The target was a DUF86 domain-containing protein from Flavobacteriales. Its binding site was a largely hydrophobic helical surface, bordered by loops and charged side chains. All structures here were computed, so every effect on binding is a prediction rather than a measurement.

Target sequence: MKHNLGNLERINHILDAIEKIEIITENISMETFNSNMEKYLSVERLLEIIGEAANHISEEVLYDEDNSTPWKLIIGLRNILSHEYFRVDSKTIYQLATKDIVPLKKEILRIKNKLENN

Starting nanobody (VHH), with each chain numbered sequentially as shown: EVQLLESGGGEVQPGGSLRLSCAASGFTFSDYAMSWYRQAPGKQREWVSHIFGDGGTYDAESVKGRFTISRDNAKNTLYLQMSSLRAEDTAVYYCARHEGALFGADHVWGQGTLVTVKP

Folding the sequences together gives this model.
């Protein structure tokens, strides 16, 4: 269906960004990550891309099941990371990139499978 | 045993205020990001407000400027100060401990506290 193609494109943008974050952070310590500006800034931008892509996915696709995924927080990543109101510290960026990304990937893959099989 | 116990819900008139509390036990409270969620009748649970481990906060647009999340680490307690309440704020409110900074899976949930804003 045509509008599902638009949602699938944005879902694939999220997956691509997640996979790049995984590559950048593979076996990395918090100290090494936070002292490497190239990695830190790249991950920060990839997280922003995830939020921007999620903002263009239909709410009915994102909220198809009752779950704890905080899509409005995820969509707000650009505002959170741009320090409009509060600077998120480097420990939080590392935790997002190495810990939080795992259940996000699982949920995005679930949604992708549902759209592709309908 | 990890537990979250919400309190402070009740009935209130439009424009009124309530303060919700969430008593945490069984874990190092200050190490975790925390959120409030709510579920209105017939609707999916939705995120309301978030406090990061470092103290930063982020609110859902629908409650920004009306609700304030806070924490008292000495008392192991999370708060939600609600003001300018509207009928659409009627819901069961849940305290959640995030396993990650923002969107971790397997949140620990409280039992919920009912907030009713009379029409």
């Amino acid at each position: 269906m045509k509008h599902n193609l638009g949602n699938l494109e944005r879902i694939n943008h999220i997956l691509d960004a997640i996979e790049k974050i995984e590559i950048i952070t593979e076996n990395i310590s918090m100290e090494t990550f936070n002292s490497n500006m190239e990695k830190y800034l790249s991950v920060e931008r990839l997280l922003e891309i995830i939020g921007e892509a999620a903002n263009h996915i239909s709410e009915e696709v994102l909220y198809d099941e009752d779950n704890s995924t905080p899509w409005k927080l995820i969509i707000g990543l650009r505002n959170i990371l741009s320090h409009e109101y509060f600077r998120v510290d480097s420990k939080t960026i590392y935790q997002l990139a190495t810990k939080d990304i795992v259940p996000l990937k699982k949920e995005i893959l679930r949604i992708k499978n549902k759209l592709e099989n309908n | 045993e990890v537990q979250l116990l919400e309190s402070g819900g009740g009935e209130v008139q439009p424009g009124g205020s309530l303060r919700l509390s969430c008593a945490a036990s069984g874990f190092t409270f200050s190490d975790y990001a925390m959120s409030w969620y709510r579920q209105a009748p017939g609707k999916q649970r939705e995120w309301v407000s978030h406090i990061f481990g470092d103290g930063g906060t982020y609110d859902a647009e629908s409650v920004k400027g009306r609700f304030t999340i806070s924490r008292d680490n000495a008392k192991n307690t999370l708060y939600l100060q609600m003001s300018s309440l509207r009928a659409e704020d009627t819901a069961v409110y849940y305290c959640a401990r995030h396993e990650g900074a923002l969107f971790g899976a397997d949140h620990v949930w409280g039992q919920g506290t009912l907030v009713t804003v009379k029409p």

At the start, the binder's CDR3 laid L102 against target L73, L77 and L96, and F103 among target P70, I74, L77, L96 and L104. The backbone of binder residues 101 to 103 hydrogen-bonded to target D100. From CDR2, F52 and Y58 flanked target I80, while framework W47 rested on target K72 and L73.

The first candidate, A101->F in CDR3, was predicted to bind much more weakly than the start. Alanine had fitted against target Q95 and L96 while its backbone held target D100. With phenylalanine the nanobody could not be placed reliably, which suggests that this arrangement had little room for a ring.

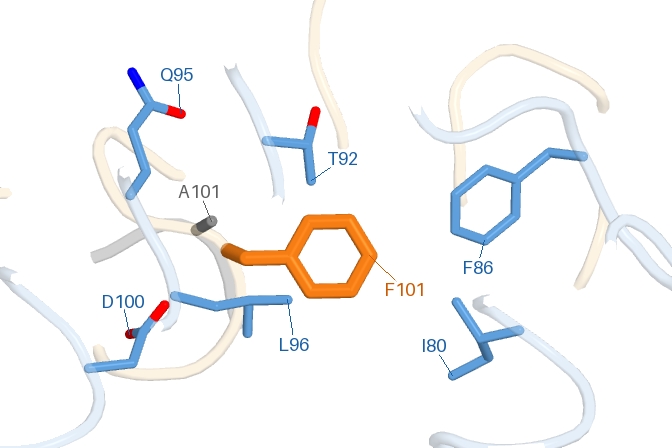
Binder A101->F near target Q95, L96 and D100, with the old side chain gray, the new one orange and target residues blue. Only one of the repeated predictions is pictured each time, with dashes for its possible hydrogen bonds; the discussion ignores those that don't recur across predictions.

With Y58->N in CDR2 and F103->M in CDR3, the modelled interface deteriorated sharply. Binder Y58 had covered target L73, G76 and I80, and F103 had filled the patch around target I74 and L104. No dependable binding mode remained. Lost aromatic packing is a plausible cause, though the two replacements cannot be separated.

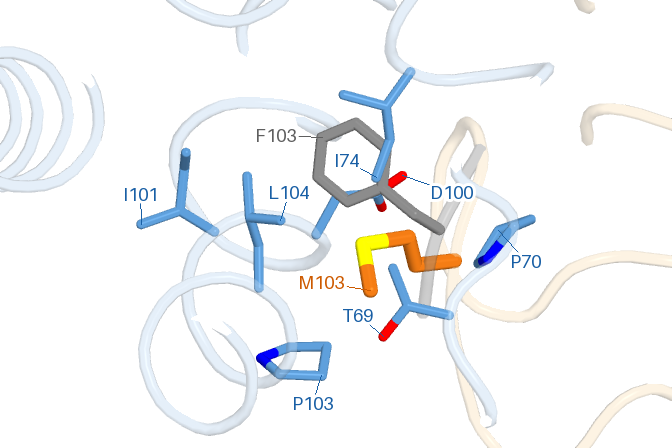
Binder F103->M among target P70, I74, D100 and L104.

The pairing of G55->F in CDR2 with A101->Y was predicted to bind far more weakly than the start. Binder G55 had only grazed target F86, whereas A101 sat close against the helix bearing target Q95 and L96. The complex became uncertain, and another ring at position 101 may have been enough to cause that.

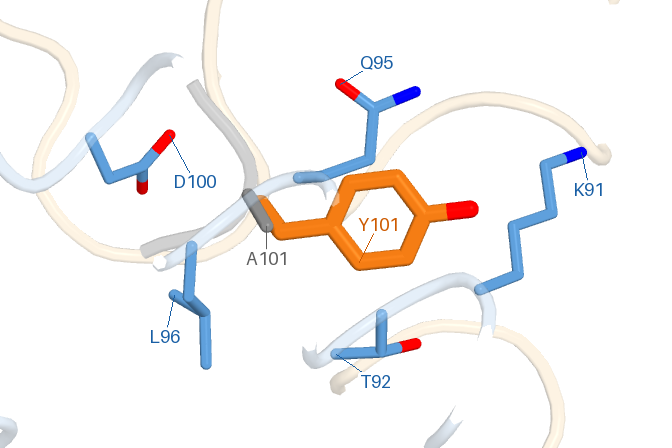
Binder A101->Y beside target T92, Q95, L96 and D100.

Next came G53->D and D54->N in CDR2 with G100->Y in CDR3, and the modelled interface improved. Position 53, previously without a stable partner, formed a salt bridge to target K91. Binder D54 had touched target F86 but lay near the like charge of target D89; neutral asparagine hydrogen-bonded to that carboxylate instead. Binder Y100 spread over target K99, D100 and P103, where glycine had offered little. Each change was chemically sensible, but none was isolated. Although binder A101 lost target L96 and binder A105 lost target P103, this became the best design so far.

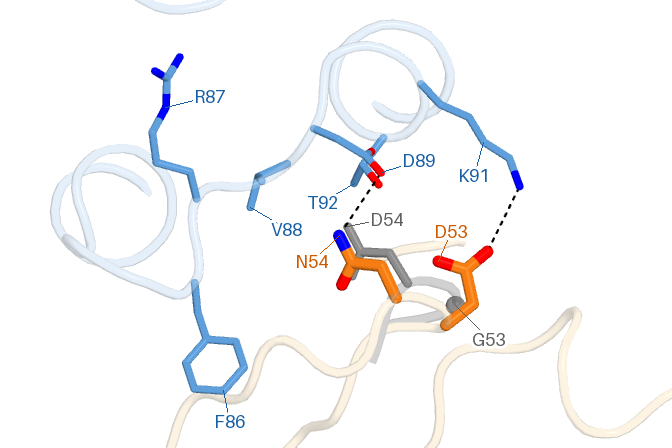
Binder D54->N and G53->D near target F86, D89 and K91.

On that background, G55->K with Y100->A was predicted to bind more weakly. Lysine, like the glycine before it, found no lasting partner. Alanine still touched target K99 and D100 but no longer reached target P103. The smaller covered surface probably mattered, even though binder A101 gained packing against target Q95.

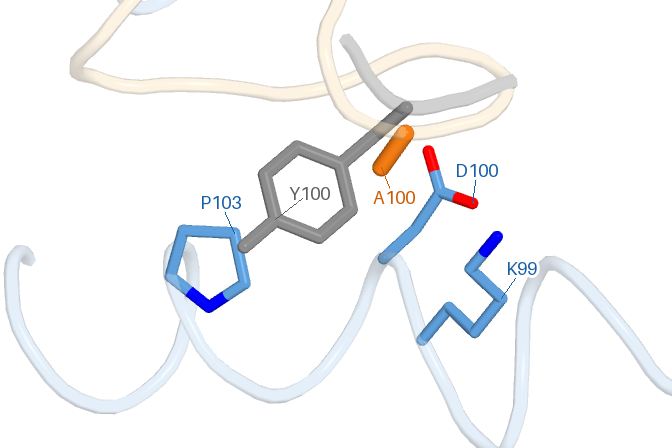
Binder Y100->A opposite target K99, D100 and P103.

Combining F52->Y in CDR2 with A105->D in CDR3 made the modelled interface deteriorate severely. Binder F52 had lain on target I80 and T92, and A105 had met target S68 through packing and a backbone hydrogen bond. Both replacements added bulk and polarity, but without a trustworthy complex neither could be singled out.

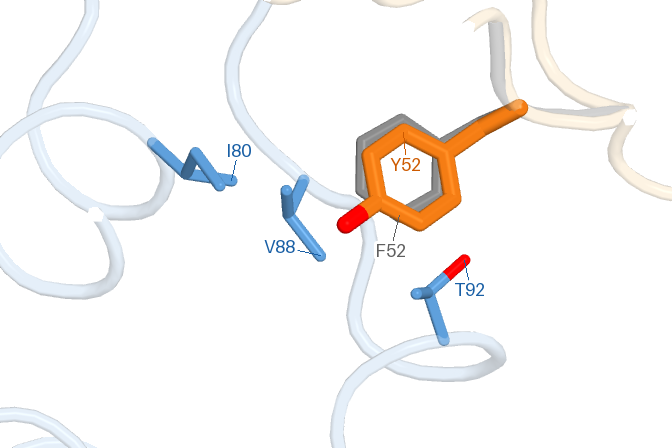
Binder F52->Y, superimposed on the earlier design's pose, near target I80, V88 and T92.

The candidate carrying D53->T and A105->G was predicted to bind more tightly. The local contacts do not explain this: threonine gave up the salt bridge to target K91, and glycine left target S68 and merely brushed target P103. Elsewhere, binder N54 gained a hydrogen bond to the backbone of target R87 and binder A101 settled against target Q95 and L96, while binder H50 lost target L73. Perhaps the loops seated more comfortably. Both replacements were carried forward.

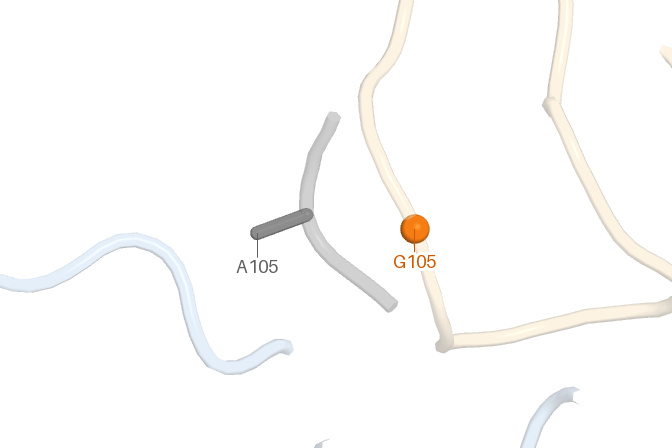
Binder A105->G, with the old binder superimposed on the new pose.

Y58->L alone was predicted to bind much more weakly than this new best design so far. Leucine kept target G76 and I80 but lost target N79. Binder F52 also parted from target F86, L102 from target I80 and F103 from target L77, although F103 picked up target P103. The broad tyrosine ring may therefore have helped position both loops.

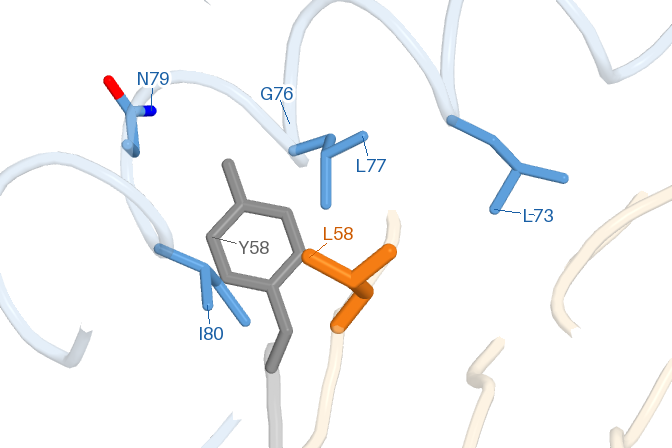
Binder Y58->L beside target G76, N79 and I80.

When F52->V, Y100->R and F103->Y were made together, the modelled interface deteriorated greatly. Binder F52 had contacted target I80, F86 and T92, Y100 had lain along target Q95, K99 and D100, and F103 had occupied the hydrophobic patch. No convincing complex emerged. Valine's shorter reach or arginine's charge near target K99 could have contributed, but the effects were confounded.

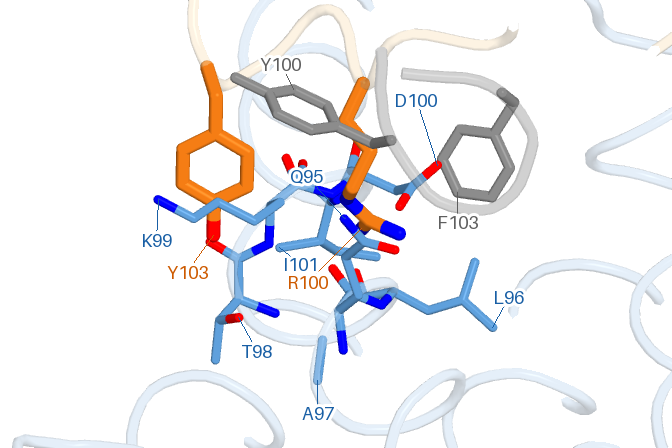
Binder F103->Y and Y100->R, superimposed on the earlier design's pose, near target L96, K99 and D100.

The single replacement F103->K was predicted to bind far more weakly. Phenylalanine had been surrounded by target P70, I74, L77, L96, I101 and L104, and with lysine the nanobody had no well-defined placement. Burying a charge among those nonpolar groups was probably too costly, even with target D100 nearby.

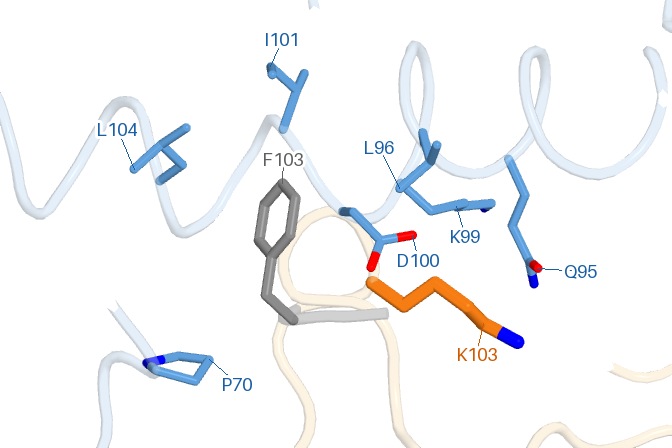
Binder F103->K, superimposed on the earlier design's pose, near target P70, L96, D100 and L104.

With F52->L, the modelled interface deteriorated drastically. The ring had spanned target I80, F86 and T92, and leucine did not support a reliable complex. Since leucine is also hydrophobic, the position seemed to need the size or flat face of phenylalanine.

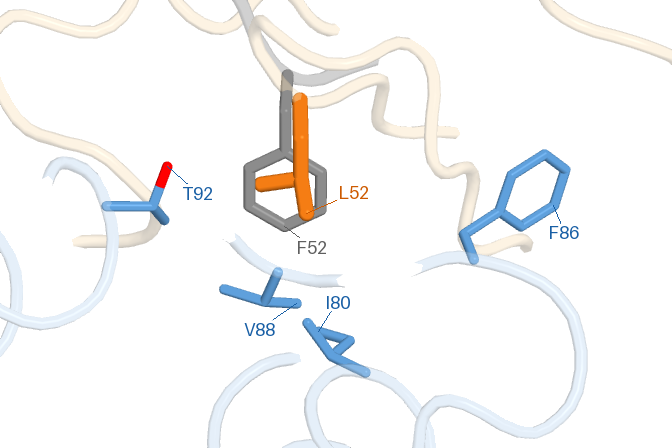
Binder F52->L among target I80, F86, V88 and T92.

Another candidate combined F52->P, L102->Y and G105->Y and was predicted to bind much more weakly. It removed the ring at position 52, enlarged a leucine nestled among target L73, L77, I80 and L96, and added bulk where glycine had skimmed target P103. Any of these could have interfered, and the model was too uncertain to say which.

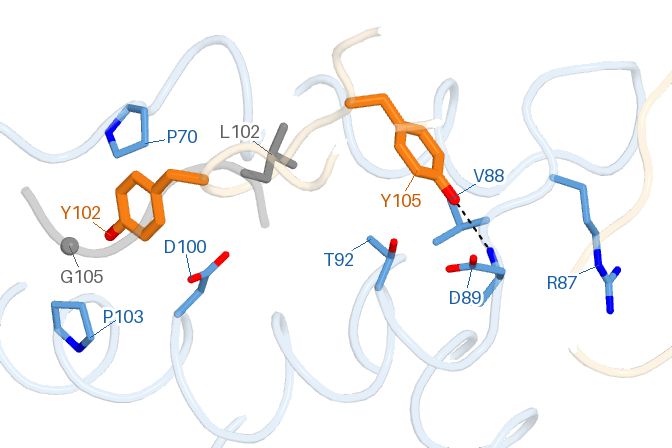
Binder L102->Y and G105->Y, shown with target P70, V88, T92, D100 and P103.

Rewriting CDR3 with A101->T, L102->F and F103->T caused the modelled interface to deteriorate steeply. The original stretch had covered target L77 and L96 while presenting its backbone to target D100. No credible placement survived, possibly because the new pattern of side-chain sizes no longer matched the surface.

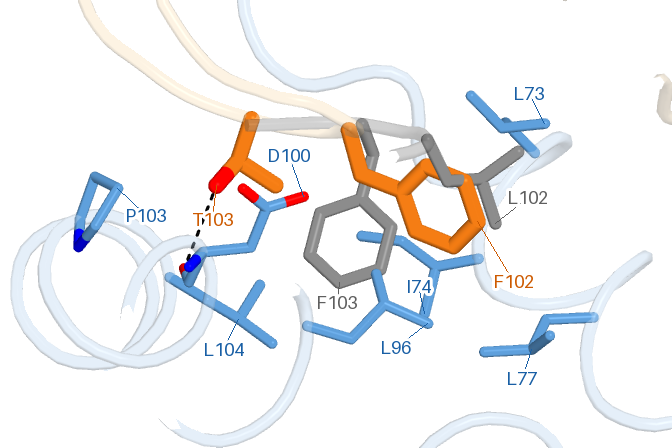
Binder L102->F and F103->T near target L73, L77, L96 and D100.

The CDR3 replacements H98->N, Y100->G and A101->F gave a candidate predicted to bind far more weakly. Position 98 lost its faint contact with target L73, and glycine surrendered nearly all of the tyrosine's packing. Binder F101 kept a backbone bond to target D100 but left target Q95, reaching target L73, I80 and T92 as the nanobody shifted. New contacts, including a hydrogen bond from framework Q44 to target D66, evidently did not compensate.

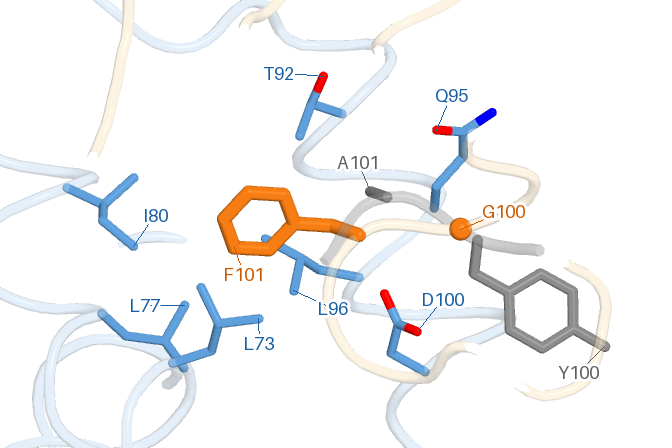
Binder A101->F and Y100->G near target L73, I80, T92, L96 and D100.

F103->Y was then made by itself, and the modelled interface improved. Tyrosine kept target P70, L104 and the backbone bond to target D100, but traded target I74, L77, L96 and I101 for T69 and P103. It also hydrogen-bonded to the backbone of target L104, so its hydroxyl plausibly anchored the ring at the edge of the patch. Binder L102 exchanged target I80 for I74, and binder H50 regained target L73. The replacement was kept, and its result pointed to F52->V or Y100->R as the trouble in the earlier combination.

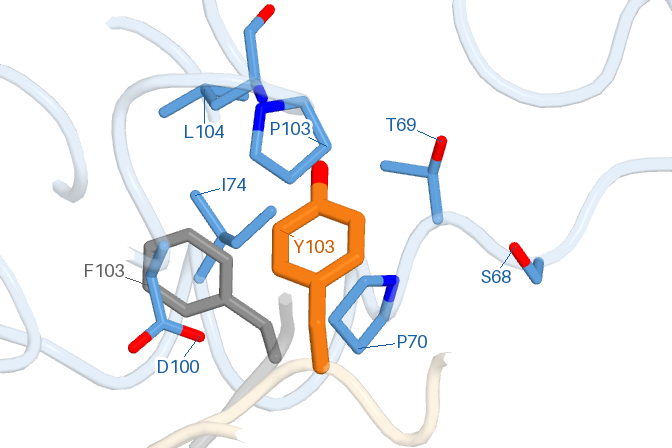
Binder F103->Y among target T69, P70, D100, P103 and L104.

Against that best design so far, Y103->T was predicted to bind more weakly. Threonine added hydrogen bonds to target D100 but lost target T69, P70, P103 and L104. Local polar bonding apparently could not replace the ring's reach, and tyrosine stayed.

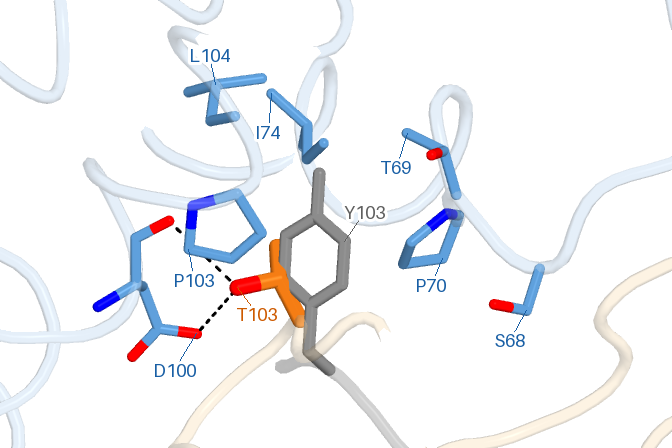
Binder Y103->T near target T69, P70, D100 and L104.

The best design overall differed from the start by G53->T, D54->N, G100->Y, F103->Y and A105->G. It was predicted to bind much more tightly than the start, with a confidently modelled interface.

Final sequence: EVQLLESGGGEVQPGGSLRLSCAASGFTFSDYAMSWYRQAPGKQREWVSHIFTNGGTYDAESVKGRFTISRDNAKNTLYLQMSSLRAEDTAVYYCARHEYALYGGDHVWGQGTLVTVKP

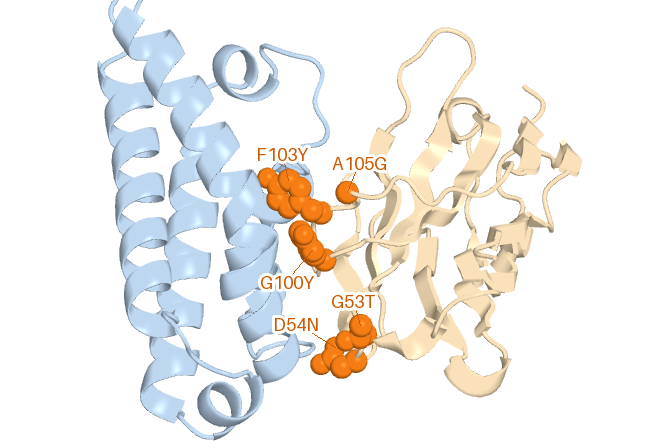
The whole final complex, with the target pale blue, the binder pale orange and side chains that differ from the start as orange spheres.

For this target, the predictions favored a CDR3 that offered its backbone to target D100 and fitted its side chains to the surrounding helices. That meant small alanine at binder position 101, leucine at 102 against target L73, L77 and L96, and an aromatic ring at 103, preferably tyrosine reaching the backbone of target L104. In CDR2 they favored F52 and Y58 around target I80, with binder H50 and W47 covering target L73. Tyrosine at 100, neutral asparagine at 54 beside target D89, and glycine at 105 also belonged to the preferred pattern, although these positions, like 102, were only changed in combinations. A salt bridge from position 53 was dispensable. The predictions argued against a ring at 101, lysine or a short polar residue at 103, and swapping the aromatic side chain at 52 or 58 for leucine.